Researcher: The target is a polyketide cyclase/dehydrase from Actinomycetes: MPVITTSVTTDLAPADVLRILTDFGPGRAEAFPNVDQSTLIVHEVGDTWADVTEGNKLGWERERYEWDAQAGTITAVTTDSNLWAAGSRWDYRLTPAGTGTEVQVRLERHAKGLLGHLVGAMIPLLGERTVRSGITRALSAH

The starting design is a 68-residue minibinder: MSPEDRRRYRIAYRRLRAAYRALRRLARALRRRGHLRAYAAALREVREAREFLRDFKDYFFGDEELDD

Predicted complex (target, then binder):
């Protein structure tokens, strides 16, 4: 079962990082390299939660996002996907680093079907770099 | 895409292609042996893997020739 744990540091303040990572508006697909506009569906959004489908042709997932600005946490739990079983999840922890932020990311994938297992086997080769790159680009595009 | 990322995705592509080819061989063996329910299931997986492999190539490499 692949788990990716990594972190990035940014000059953005924690509140700005939270806003960017939880912004499901039209610009999200442009900001996040793994999110295609044609795949992005916002089913419902609340003050501290969202139900969205996002990704691309290679892999899409529907997720329940929840975030807590006081705690500096964001979770996105998969409820449906072509590759990942329900209960797969993203966990973010935002802690101050000077005037900026350290963004800790934990990604847990539970493979679904043959294709999910094949893709999951590639995670040791690709996973951390892909996650770091995606987060770094999204935070740079703000 | 950095040169290192490109090398890693090329390795991933080759591994996925090998898995796809192995699945095709399994499907053919199942058909020859008359295991028709298993063959049908394998064939669905073969088609899905083939489409994924094509999309993977297009997404990361575009028109670049990769060793088939």

Where do they meet?

Modeller: The site is a largely hydrophobic helical stretch of the target, including L114, L115, L118, V119, M122, L125 and L126, with R129 at one end. A nearby strand and loop supply N56, K57 and L58. The binder's first helix runs along target L118 to R129, while its second covers target L114, L115 and the loop. All structures and binding effects here are computed predictions, not measurements.

Researcher: What happens with E48->D and D63->E in the binder?

Modeller: Computed binding is about unchanged, so the starting design remains the current lead. E48, on the second helix, rests against target L115, which the shorter aspartate only grazes. Position 63 lies in a binder loop and makes no lasting target contact with either side chain.

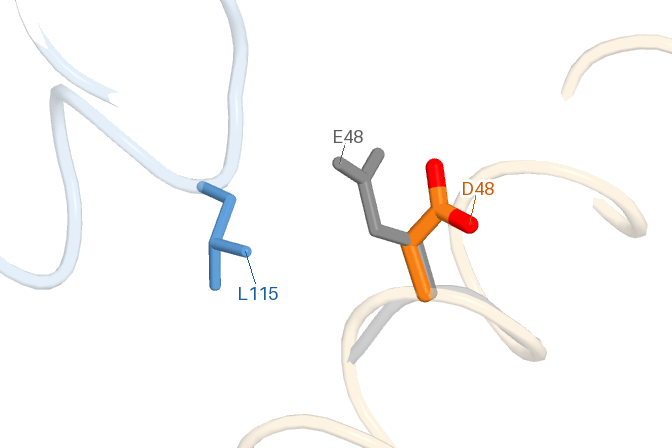
E48->D beside target L115, with the old side chain gray, the new one orange and target residues blue. Each close-up shows one of several predicted models, with close polar atoms joined by dashes; the description keeps to bonds found in a majority of the models.

Researcher: And Y59->M?

Modeller: It comes out ahead in the prediction and becomes the current lead. On the second helix, methionine meets target N56 and L58, as tyrosine does. Binder F56 now reaches L58 too, although binder D55 loses its salt bridge to target K57. A flexible side chain may let the helix settle better against this loop.

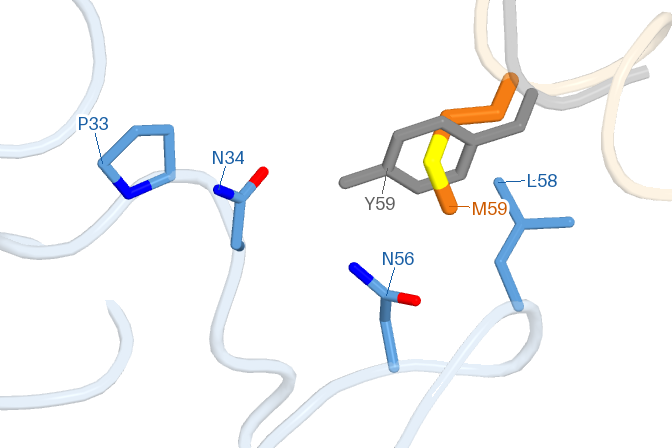
Y59->M with target P33, N34, N56 and L58.

Researcher: What about A19->L with F52->M?

Modeller: Computed binding goes down sharply, and neither mutation is kept. In the current lead, A19 on the first helix touches target L118, while F52 on the second spans target L58, L115 and V119. The new design cannot be placed reliably on the target, so there are no contacts to explain the loss.

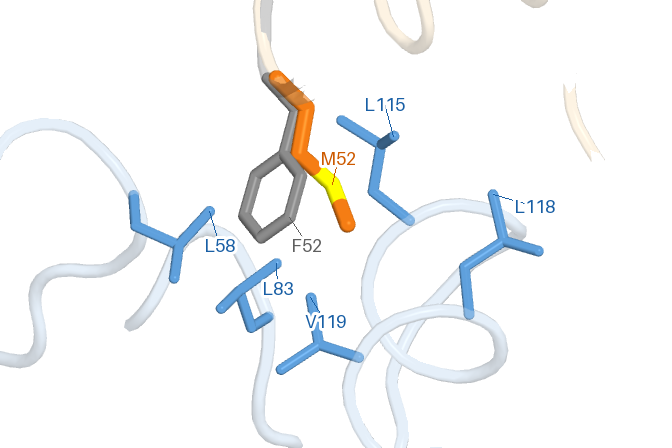
F52->M with target L58, L83, L115, L118 and V119.

Researcher: How do R8->Y and M59->L fare?

Modeller: The pair is expected to reduce affinity and is dropped. R8, on the first helix, lies against target L125 and R129 and hydrogen-bonds to the L125 backbone. Tyrosine keeps the packing and removes a positive charge beside R129, but loses that bond, which may matter more. Leucine at 59 retains target L58 but not N56. Either mutation could contribute.

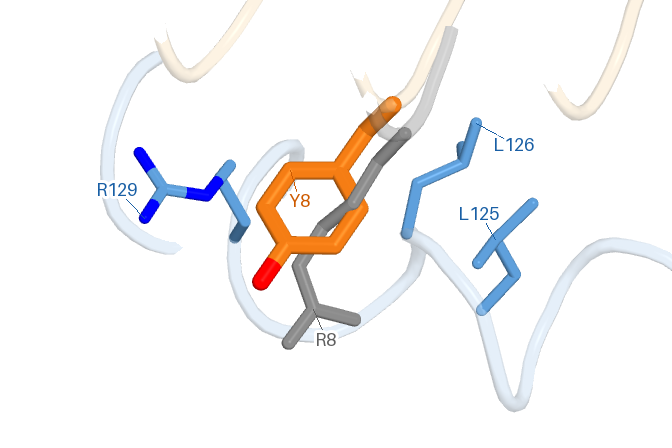
R8->Y with target L125, L126 and R129.

Researcher: Suppose the binder takes F52->Y and K57->H.

Modeller: That is computed to be favorable, and both carry forward. Tyrosine preserves the ring's contacts with target L58, L115 and V119 and adds a hydrogen bond to the L58 backbone. Binder position 57, also on the second helix, has no persistent target contact before or after. The new bond is a plausible cause, though the mutations are not separated.

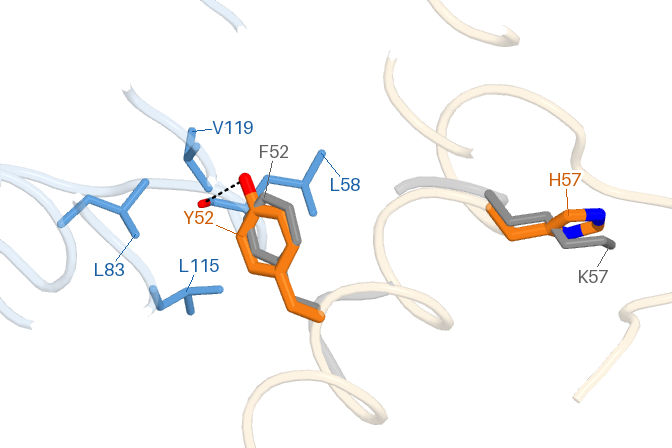
Binder F52->Y and K57->H with target L58, L83, L115 and V119.

Researcher: What do Y9->F and E45->F do?

Modeller: The design comes out far behind in the prediction, so the current lead stands. At position 9, on the first helix, phenylalanine still touches target L126 but lacks the hydroxyl that bonds to target T130. Position 45, on the second, meets target L114 either way. Two polar groups disappear, but the contacts do not establish why the loss is so large.

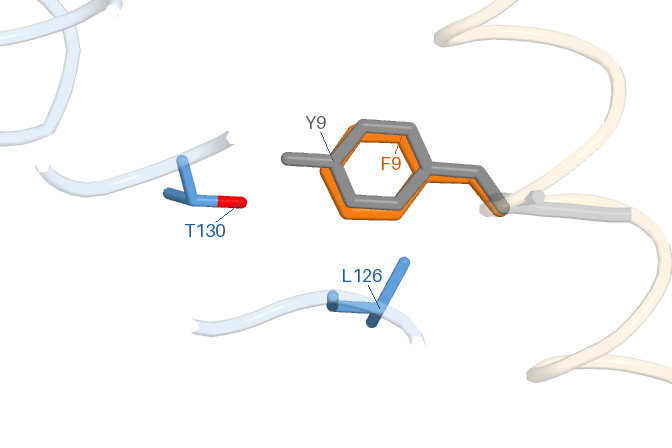
Y9->F with target L126 and T130.

Researcher: And A49->V?

Modeller: Computed binding goes up, making this the current lead. Alanine at this second-helix position has no steady contact, whereas valine reaches target L118. Its extra methyl groups probably fill a hydrophobic gap, outweighing the lost packing between binder D55 and target K57.

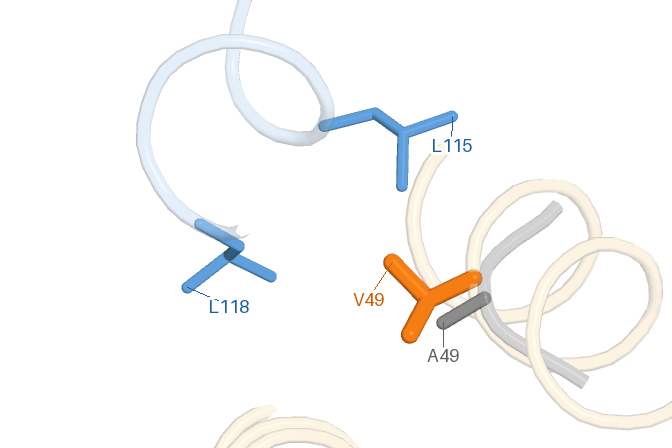
A49->V with target L115 and L118.

Researcher: How about L16->F with D55->L?

Modeller: They are computed to be unfavorable and are not kept. On the first helix, L16 touches target L118, and phenylalanine extends to V119 and M122 as well. On the second, leucine lies against target K57 and L58, which D55 only brushes. The added contacts do not explain the decline, though the bulky ring might crowd the interface.

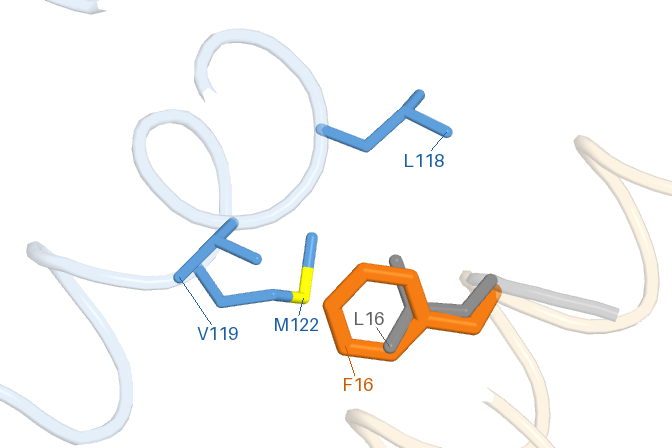
L16->F with target L118, V119 and M122.

Researcher: What if R8->Y is paired with D5->W?

Modeller: Computed binding goes down, and the current lead stays. Tryptophan, early in the first helix, replaces D5's salt bridge to target R129 with simple packing. Y8 hydrogen-bonds to R129 but gives up target L125, backbone bond included. Binder D55 regains target K57, while binder V49 loses target L118. Losing the salt bridge and backbone bond together may loosen this end.

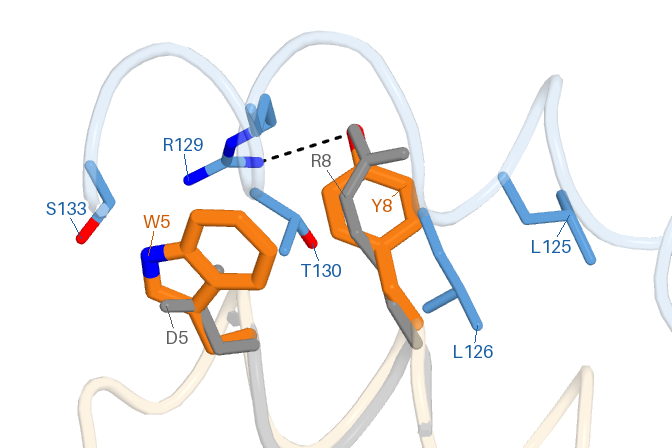
R8->Y and D5->W with target L125, L126, R129, T130 and S133.

Researcher: What comes of Y9->H and D55->N?

Modeller: They are expected to enhance affinity, and both join the current lead. Histidine stays against target L126 without tyrosine's bond to T130, and asparagine settles against target K57, which aspartate hardly reaches. Binder E4 now meets target R129, and binder F56 meets target L126, while Y52 loses its bond to the target backbone. Neither lost hydrogen bond seems essential. Better packing overall may account for the gain, but neither mutation can be credited alone.

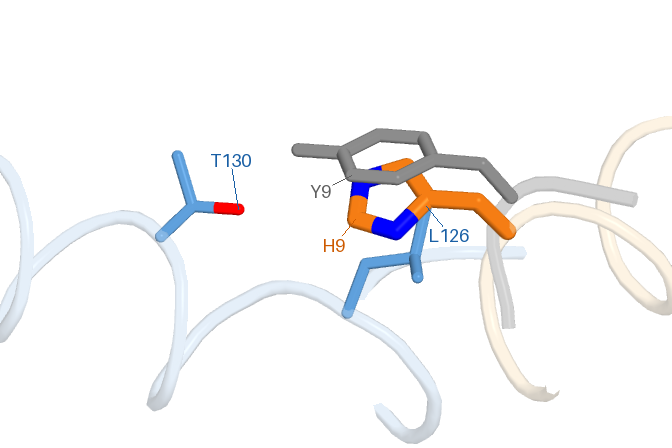
Y9->H with target L126 and T130.

Researcher: And R8->Q together with A12->M?

Modeller: This design is computed to be strongly unfavorable and is set aside. Glutamine touches target L126 in place of L125 and R129, losing the backbone bond. A12, on the first helix, sits against target M122 and L126, and methionine adds L125. Binder Y52 recovers its backbone bond, but I11, V49 and F56 lose target L125, L118 and L126, respectively. Such scattered losses suggest a shifted binder, perhaps from extra bulk at 12 or the missing arginine.

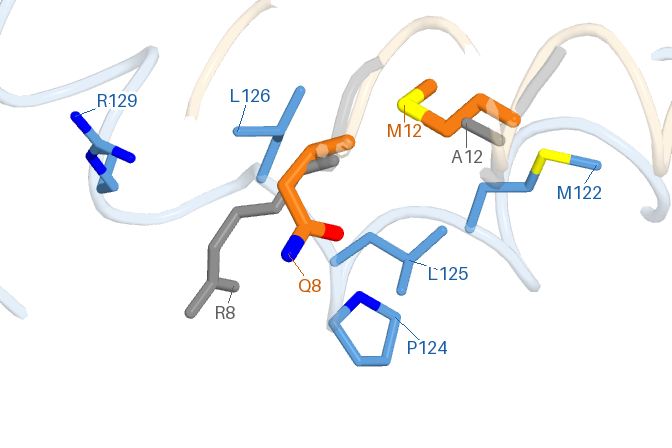
A12->M and R8->Q with target M122, P124, L125, L126 and R129.

Researcher: Where do R15->L and M59->N leave things?

Modeller: About level in the prediction, so neither is adopted. Position 15, on the first helix, contacts target M122 as either arginine or leucine, suggesting that the hydrocarbon portion does the work. Asparagine at 59 keeps target L58 but loses methionine's contact with target N56.

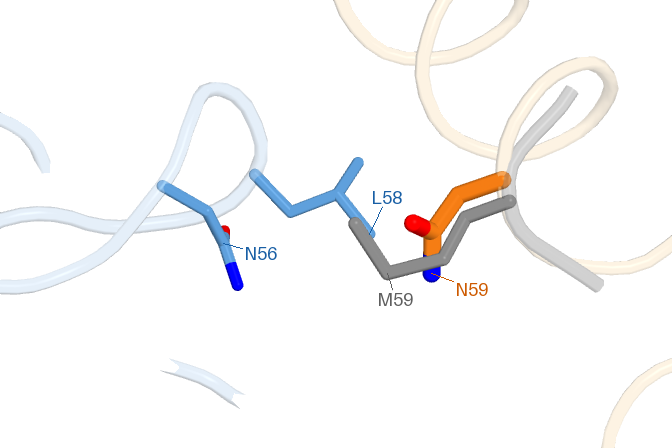
M59->N with target N56 and L58.

Researcher: What about E4->Y and L23->D?

Modeller: They are expected to reduce affinity greatly, and both are dropped. Both lie on the first helix. Tyrosine meets target R129 as glutamate does, while binder R8 loses contact with that arginine. L23 rests on target L114, which aspartate scarcely reaches. A charge beside this hydrophobic residue is a likely cost, although the change around R129 may contribute.

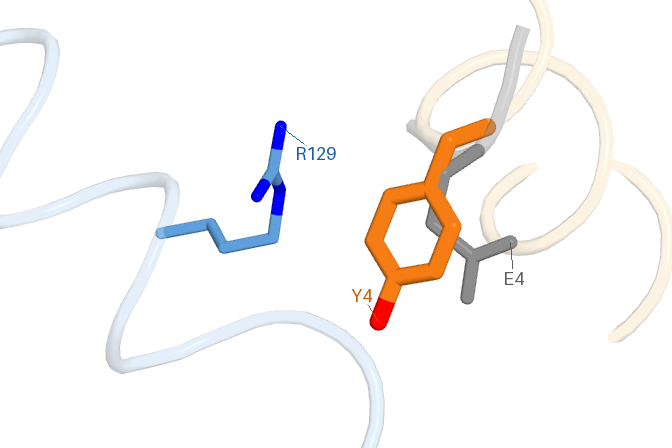
E4->Y with target R129.

Researcher: How does V49->M compare?

Modeller: Computed binding holds roughly steady, and valine stays. Both side chains contact target L118, so methionine's extra length appears to offer nothing once that leucine is within reach.

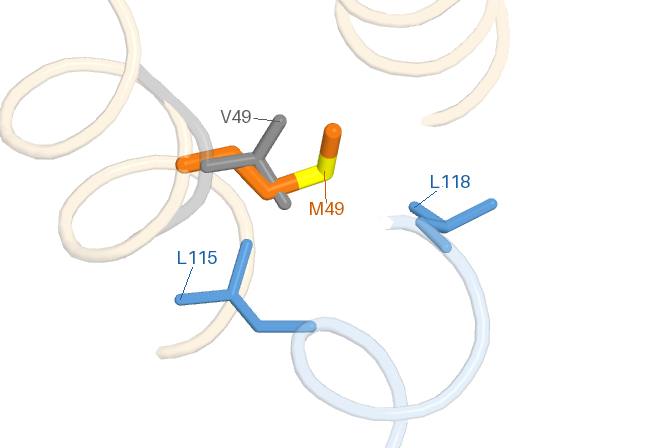
V49->M with target L115 and L118.

Researcher: And E4->W with E45->F?

Modeller: That design comes out behind in the prediction and is not carried forward. Position 4 still meets target R129, and position 45 still meets target L114, so the contacts leave the result unexplained. Trading two acids for aromatic rings may cost favorable electrostatics or solvation.

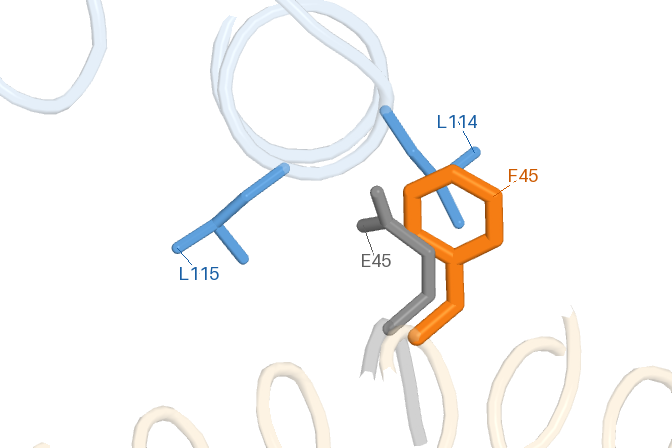
E45->F with target L114 and L115.

Researcher: What is the effect of E4->D and L16->I?

Modeller: Predicted affinity is much the same, so the current lead is retained. Aspartate turns the packing against target R129 into a salt bridge. Isoleucine keeps target M122 but loses L118, and binder F56 loses target L126. The gain and losses may cancel.

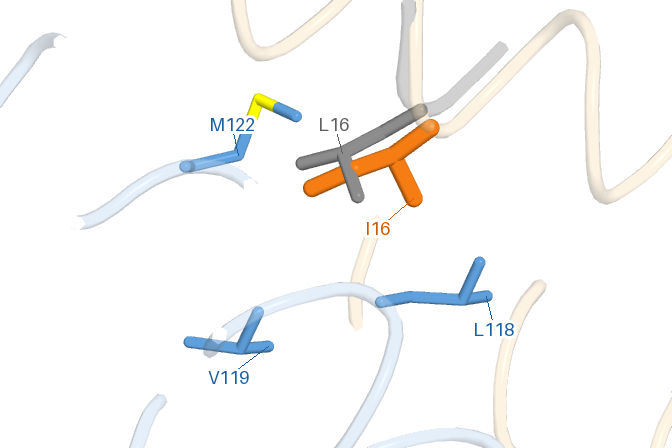
L16->I with target L118, V119 and M122.

Researcher: Which design is best overall?

Modeller: The one carrying Y9->H, A49->V, F52->Y, D55->N, K57->H and Y59->M. It comes out far ahead of the start in the prediction, with a confidently modelled interface.

Its sequence is: MSPEDRRRHRIAYRRLRAAYRALRRLARALRRRGHLRAYAAALREVREVREYLRNFHDMFFGDEELDD

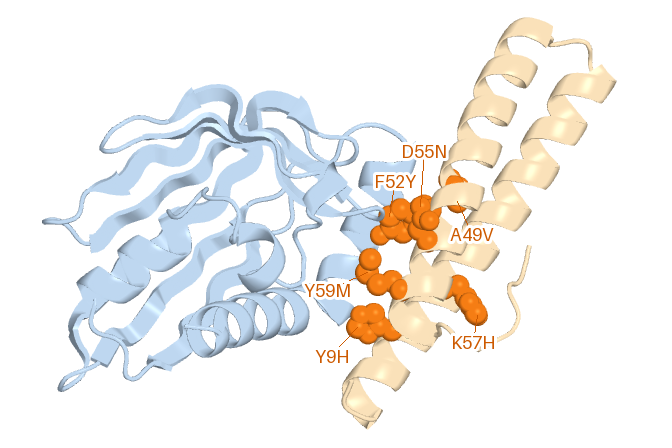
The final complex, with the target pale blue, the binder pale orange and side chains that differ from the start as orange spheres.

Researcher: What does this target want from a binder?

Modeller: The predictions favor well-fitted hydrophobic packing with polar contacts at its edge. On the binder's first helix, I11, A12, R15, L16, A19 and L23 cover the target's helical leucines and M122. On the second, position 49 benefits from reaching target L118, and valine is enough. An aromatic Y52 bridges target L58, L115 and V119, while binder F56, F60 and a flexible M59 gather around L58.

Near target R129, the favored designs keep acids at binder positions 4 and 5, and an arginine at 8 that bonds to the target L125 backbone despite the nearby like charge. Binder H9 and N55 are favored as a pair, against target L126 and K57.

The predictions discourage replacing binder R8, adding bulk at 12, 16 or 19, removing the ring at 52, placing an acid at 23, and putting aromatics at 4, 5 or 45. Those cautions all come from paired mutations, so each is tentative, but together they suggest that a side chain's fit matters more here than its size or greasiness.